The target was a DUF2158 domain-containing protein from Burkholderiales, or possibly one domain of it. The binder, an antibody Fv, sat against the strands carrying a proline-cysteine-glutamate stretch, a tryptophan and a histidine, and against the adjoining loops.

Target sequence: MVKSAHIKGKVTYREGDGAHITIPLGPCEVEETAQDVTISWVDGETHGSTAIPIGDFKRYVSSRAIELVTTEPA

Starting antibody: VH: QVQLQESGPGLVKPSETLSVTCTVSGGSIIGGLNVWGWIRQPPGKGLEWIGSIDPRGKPTYNPSLKSRVTISVDTSKNQFSLKLSSVTAADTAVYYCARAALDLSGRGIGPPNYFFDHWGQGTLVTVSS VL: DIQMTQSPSTLSASVGDSVTITCRASQSIYDLLAWYQQKPGKAPKLLIYKASTLQSGVPSRFSGSGSGTEFTLTISSLQPDDFATYYCQQTISNTWTFGQGTKLEIK

The two are predicted to dock like this:
């Protein structure tokens, strides 16, 4: 199920074994599965999408680095 | 379902400013990754994209119209509006508002792919003395 | 600015025919192309995005193909409801441009 959210604080992910990459502040969409959350965002002419562990996602929500908004009807 | 409805003046005199408003229901202009755009169609002619507002509130305008166009959002009313200044008979058209949805498939980094999946019914604006 | 050119401008066909409409981009747009159908007095309706992906609710007799600069919309076994004007649109740039349209008329 896809939900709208906002990146309000520092949220990072890793591409493989590389350095942590910061997701831009602003609107995003999140889709939760049992193990992972996929985060999608658009920043200017760039669309990014990555999955993070659900534990990390819950910590970001708890710290308000990610703020969920009301899900709009399909 | 997202629904869009245009409202406009019907008739505008040459040299004046054309103003059309799109009311969005069944979804919020604020939040999420949609783009909200204006497209017009002169009678018997093709579609011309006028401009759009991206998810961060940044407008982009058709270069051929850029000097005369302003698009704005009223978040409290869930509306976005088009103003086109210094109109002539060439600006007579049906004005559509539309939502462009982001293709969410795939992972990684790349250009966003937007497509207009919901359209208002259109409103005719005639420019005449 | 990416120019989109459709051919033909007008196409006559009979119910049951198969027809193909062509769209050419002035530069490569990969597969980032959408097709729309418009009937008189109505708003355009999205048919296909990403060159070949059918929008939900669109009959399977519609299909799209192509990449780079050359794209086609094929309508197999034409139905009366399919007589309309068709537009392509590049979706690679946020300064969107449409083809000039192809009117499909009953013969």

H: and L: mark heavy- and light-chain residues, numbered sequentially along each chain; target residues have no prefix. Every structure and binding outcome here was computed, and nothing was measured. Each mutant was compared with the parent sequence, meaning the best design so far.

## Mutant 1

My guess from the prediction is that H:Gly31Thr strengthened binding. This CDR-H1 glycine had only grazed Ser4 and His6, whereas threonine rested against Val69, probably adding useful nonpolar contact. The swap joined the parent sequence.

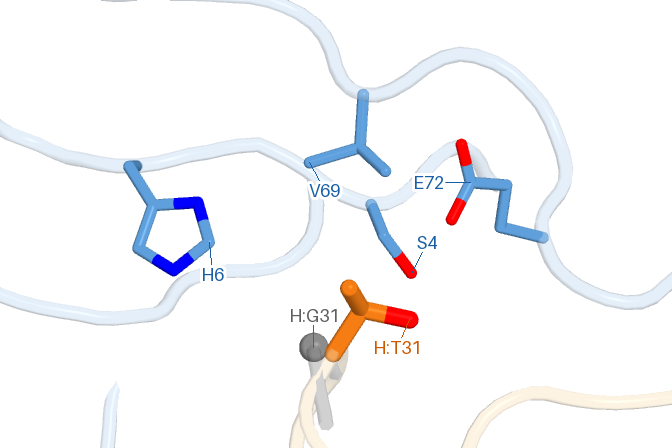
H:Gly31Thr near Ser4, His6 and Val69, with the old side chain gray, the new one orange and the target's residues blue. Here and below, any dashes link polar atoms that lie close in one sampled model; only those that persist from model to model count as bonds in the text.

## Mutant 2

H:Leu102Phe, H:Pro111Tyr and H:Pro112Ile: predicted binding deteriorated sharply. In CDR-H3, phenylalanine kept leucine's contacts with Val42 and His47, and tyrosine added a backbone hydrogen bond to His47. Isoleucine gained one to Glu45 but lost Val42 and His47. Replacing adjacent prolines may have loosened the loop.

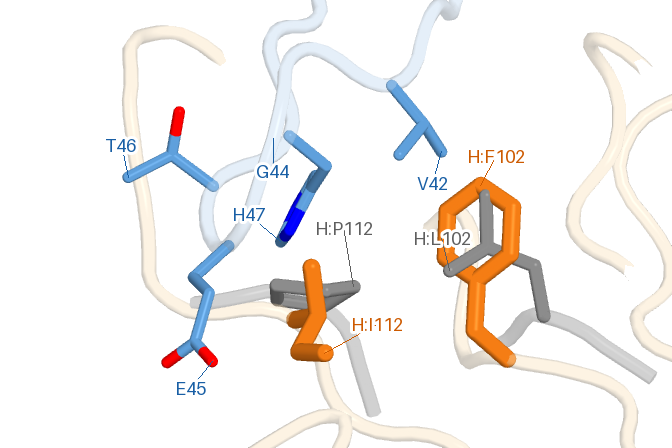
H:Pro112Ile and H:Leu102Phe beside Val42 and Glu45 to His47.

## Mutant 3

As I read the prediction, H:Gly32Asn, H:Leu104Ser and H:Arg107Phe were a major loss for binding. The leucine had leaned on Val2, while the glycine and arginine had only brushed the target. The mutant could not be placed reliably, leaving the cause unclear.

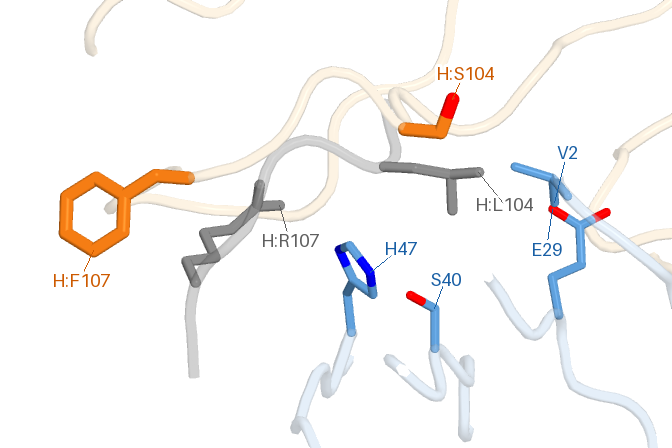
H:Arg107Phe and H:Leu104Ser laid onto the parent's pose, near Val2, Glu29, Ser40 and His47.

## Mutant 4

Under H:Gly26Thr, H:Arg56Thr and H:Asp103Thr, modelled binding was much worse, with no dependable pose. The glycine and aspartate had been marginal, but the CDR-H2 arginine had hydrogen-bonded to the backbone of Leu25 and Val42, lain against Pro27 and formed a salt bridge with Asp43. Threonine may have been too short to substitute.

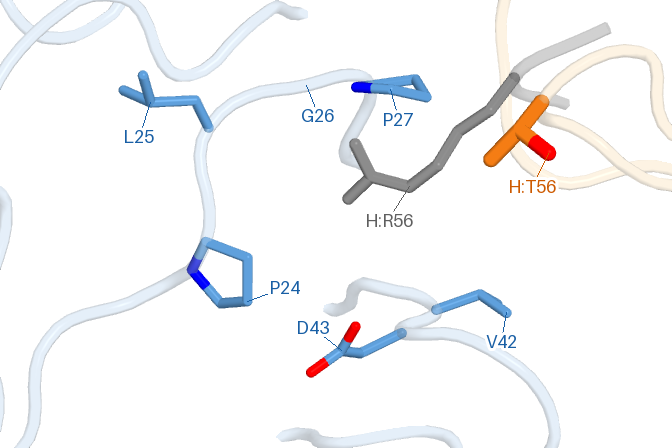
H:Arg56Thr near Leu25, Pro27, Val42 and Asp43.

## Mutant 5

Going by the prediction, H:Gly26Gln, H:Arg107Val and H:Tyr114Leu greatly weakened binding. The old residues had merely skimmed Ala74, Ser49 and Val42, respectively, so their contacts did not explain why the pose became uncertain.

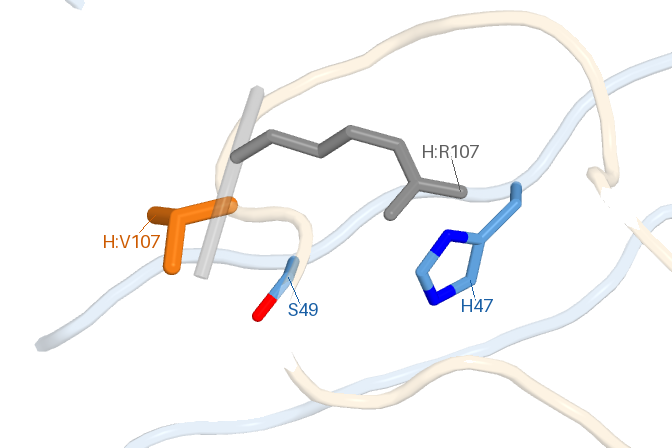
H:Arg107Val near His47 and Ser49.

## Mutant 6

H:Gly32Pro, H:Pro112Leu and L:Asn94Ser: predicted binding fell far below the parent's. The new proline met Ser4 and Pro27 through Glu29, but H:Thr31 lost Val69 and H:Leu33 lost Pro27 and Cys28. The other swaps kept their positions' contacts, so I suspect the rigid proline displaced its CDR-H1 neighbors.

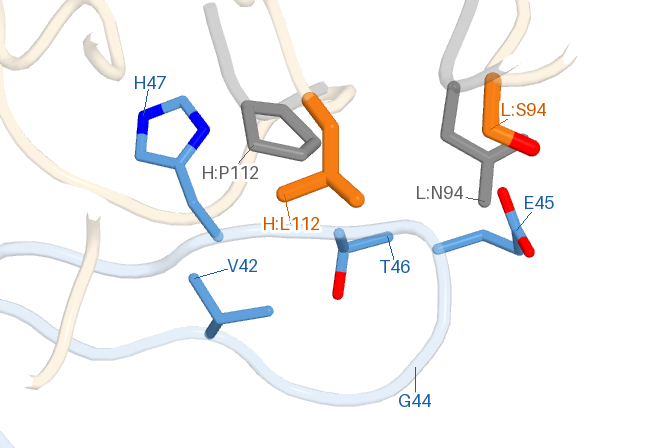
H:Pro112Leu and L:Asn94Ser beside Val42 and Glu45 to His47.

## Mutant 7

The way I see it, H:Pro112Val was a non-event for predicted binding. Valine kept proline's contacts with Val42, Glu45, Thr46 and His47. It also formed a backbone hydrogen bond with Glu45, plausibly through the amide hydrogen that proline lacks, and L:Asn94 bonded to Glu45 too. The parent sequence stayed unchanged.

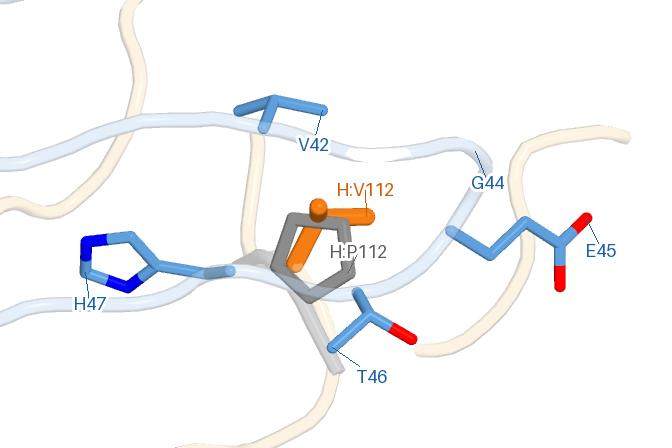
H:Pro112Val beside Val42 and Glu45 to His47.

## Mutant 8

With H:Leu33Lys, H:Pro55Met and H:Pro111Arg, computed binding was far worse, and no trustworthy pose emerged. Both prolines had been peripheral, but the leucine had nestled against Pro27, Cys28, Glu29, Ser40 and Trp41. A charge may have suited that partly nonpolar patch poorly, though the proline swaps could also have mattered.

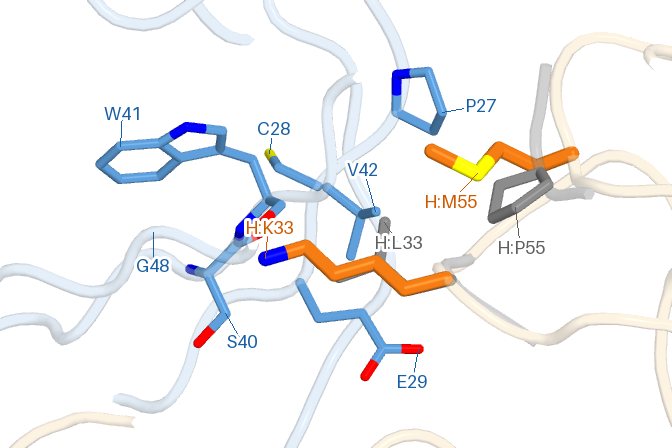
H:Leu33Lys and H:Pro55Met laid onto the parent's pose, near Pro27 to Glu29 and Ser40 to Val42.

## Mutant 9

My reading is that L:Asn94Thr left predicted binding about the same. In CDR-L3, asparagine had hardly reached Glu45, whereas threonine lay against it and made a hydrogen bond. Exposed polar bonds compete with water, which may explain the lack of benefit. The swap was set aside.

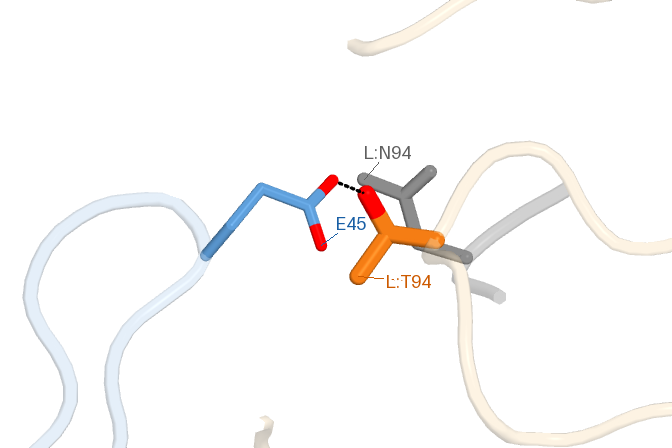
L:Asn94Thr beside Glu45.

## Mutant 10

H:Arg107Ala, H:Gly110Gln and H:Tyr114Ser: modelled binding dropped steeply, and the binder's placement became unreliable. The glycine had paired its backbone with that of His47, while the other residues had made only glancing contact. No single swap could be blamed.

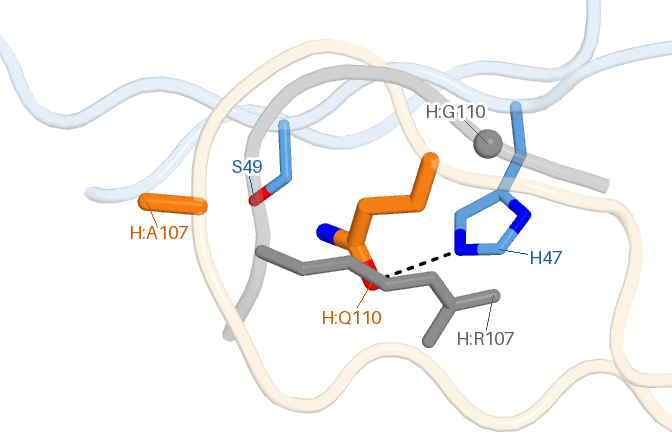
H:Gly110Gln and H:Arg107Ala near His47 and Ser49.

## Mutant 11

To my eye, H:Arg56Met, H:Gly108Asp and H:Tyr114Leu were a large predicted loss for binding, leaving no credible pose. Methionine could not reproduce arginine's polar bonds. H:Gly108 had paired with the Ser49 backbone, perhaps in a conformation that favored glycine.

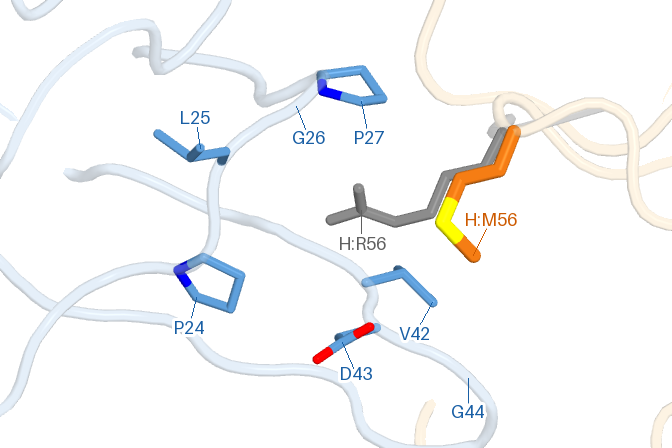
H:Arg56Met laid onto the parent's pose, near Leu25, Pro27, Val42 and Asp43.

## Mutant 12

Under H:Leu33Phe, H:Gly108Ser and H:Tyr114Phe, predicted binding was much worse, again without a convincing pose. Phenylalanine might have crowded leucine's patch by Trp41, or serine might have disturbed the pairing with Ser49. This mutant could not separate those possibilities.

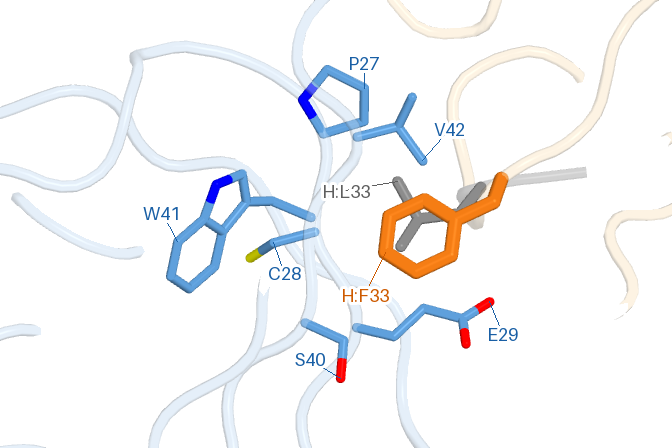
H:Leu33Phe near Pro27 to Glu29 and Ser40 to Val42.

## Mutant 13

I take it that H:Thr31Ala, H:Ile109Arg and H:Gly110His left computed binding essentially unchanged. Alanine still reached Val69. Where isoleucine had sat loosely, arginine formed a salt bridge with Glu15 and rested on Thr46. Histidine kept glycine's backbone bond with His47 and also leaned against that residue, though H:Pro112 lost Val42. The parent sequence was retained.

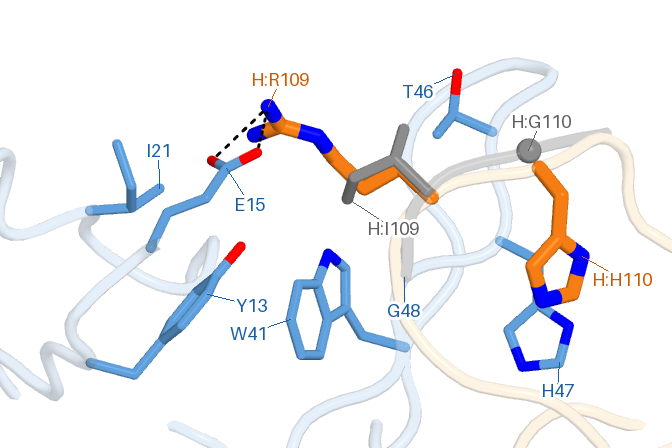
H:Ile109Arg and H:Gly110His near Tyr13, Glu15, Thr46 and His47.

## Mutant 14

H:Arg56His, H:Ile109Arg and H:Gly110His: predicted binding improved over the parent sequence. The CDR-H3 swaps repeated their contacts with Glu15, Thr46 and His47, and H:Arg107 gained a hydrogen bond to Thr38. H:His56 kept the bond to the Val42 backbone but gave up Leu25, Pro27 and Asp43.

This mutant differed from the previous one in having both H:His56 and H:Thr31, so either could have tipped the balance. All three swaps were carried forward.

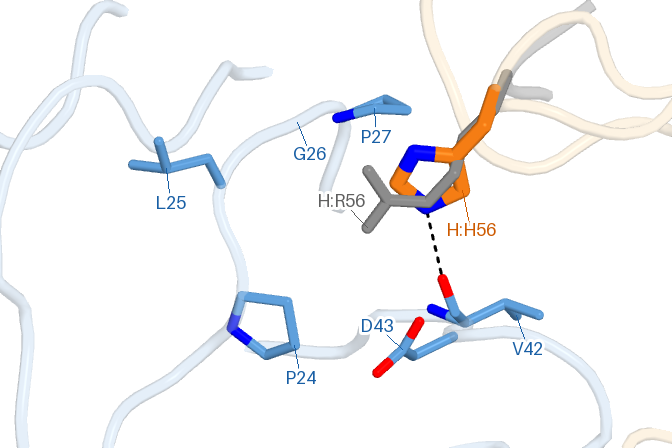
H:Arg56His near Leu25, Pro27, Val42 and Asp43.

## Mutant 15

As I see it, H:Thr31Ile, H:Arg107Lys and H:Tyr114Arg were a loss for modelled binding. Isoleucine still touched Val69, and H:Arg114 stayed as marginal as the tyrosine. Lysine kept arginine's charge but lost its hydrogen bond to Thr38, a possible cause of the decline.

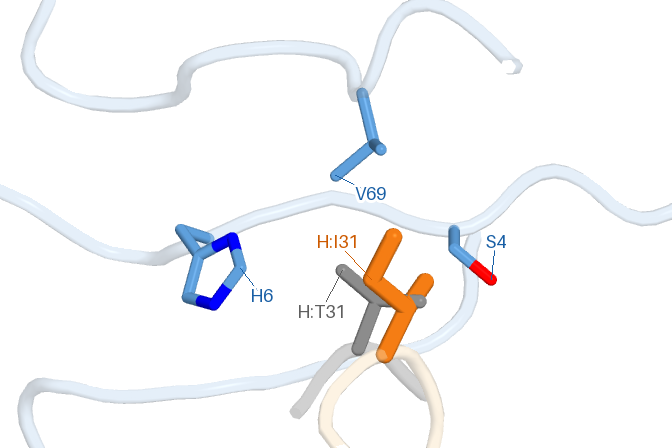
H:Thr31Ile near Ser4, His6 and Val69.

## Mutant 16

With H:Ala101Pro, H:Pro112Val and L:Asn94Thr, predicted binding was better. Valine regained Val42 and bonded to the Glu45 backbone, while threonine contacted and hydrogen-bonded to Glu45. H:Asp103 added a backbone bond to His47, and H:Leu104 reached Glu29.

Like the alanine, H:Pro101 made no lasting target contact, though it may have stiffened CDR-H3. The other two swaps had each been neutral in an earlier parent, so credit belonged to the combination, which became the parent sequence.

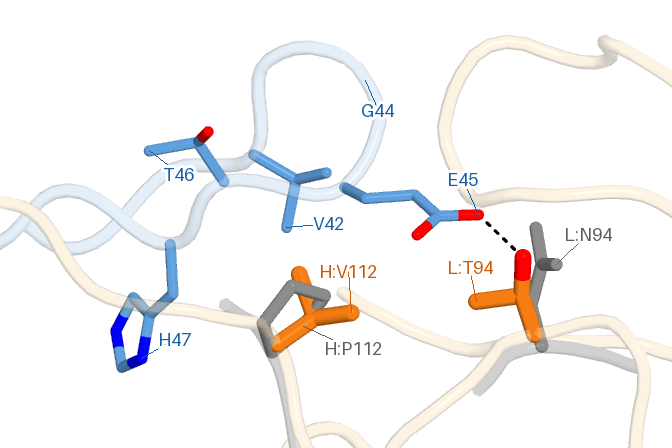
H:Pro112Val and L:Asn94Thr beside Val42 and Glu45 to His47.

## Mutant 17

Judging by the prediction, H:Leu33Thr weakened binding drastically. Leucine had covered Pro27 through Glu29, Ser40 and Trp41, with a backbone bond to Glu29. This swap alone left the pose uncertain, probably because the smaller, more polar threonine could not fill that patch.

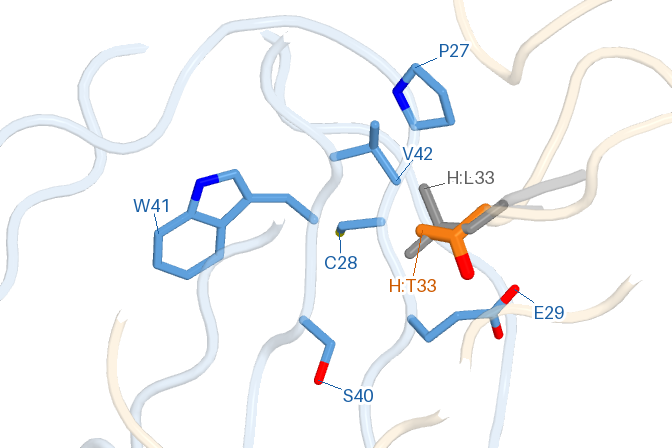
H:Leu33Thr near Pro27 to Glu29 and Ser40 to Val42.

## The best design

Mutant 16 came out on top, with a confidently modelled interface and far better predicted binding than the start. It carried H:Gly31Thr, H:Arg56His, H:Ala101Pro, H:Ile109Arg, H:Gly110His, H:Pro112Val and L:Asn94Thr.

Final antibody: VH: QVQLQESGPGLVKPSETLSVTCTVSGGSIITGLNVWGWIRQPPGKGLEWIGSIDPHGKPTYNPSLKSRVTISVDTSKNQFSLKLSSVTAADTAVYYCARAPLDLSGRGRHPVNYFFDHWGQGTLVTVSS VL: DIQMTQSPSTLSASVGDSVTITCRASQSIYDLLAWYQQKPGKAPKLLIYKASTLQSGVPSRFSGSGSGTEFTLTISSLQPDDFATYYCQQTISTTWTFGQGTKLEIK

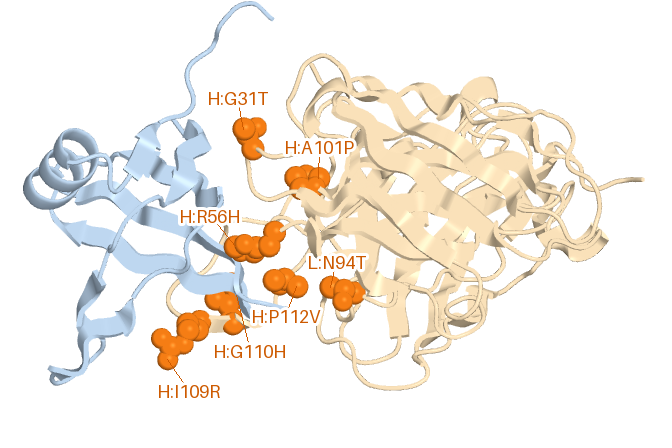
The final complex, with the target pale blue, the binder pale orange and side chains that differ from the start as orange spheres.

## What this target wants

The predictions most clearly favored keeping H:Leu33, a medium-sized hydrophobic side chain on the patch between Pro27 and Trp41. Nearby, they favored H:Thr31 against Val69, and a hydrogen-bond donor at H:56 able to reach the Val42 backbone, as histidine and arginine did.

In CDR-H3, they favored backbone bonds from H:Gly108 to Ser49, H:His110 to His47 and H:Val112 to Glu45. Compact nonpolar side chains at H:102 and H:112 covered Val42 and His47. At the edges, H:Arg109 supplied a positive charge for Glu15 and L:Thr94 a small polar partner for Glu45, although these paid off only in combinations.

The clearest swap to avoid was threonine at H:33. More tentatively, since they came with other swaps, the predictions disfavored lysine or phenylalanine there, threonine or methionine at H:56, and replacing H:Gly32, H:Arg107, H:Gly108, H:Pro111 or H:Tyr114. Several of those residues hardly touched the target, so sparse contact was a poor guide to what could safely change.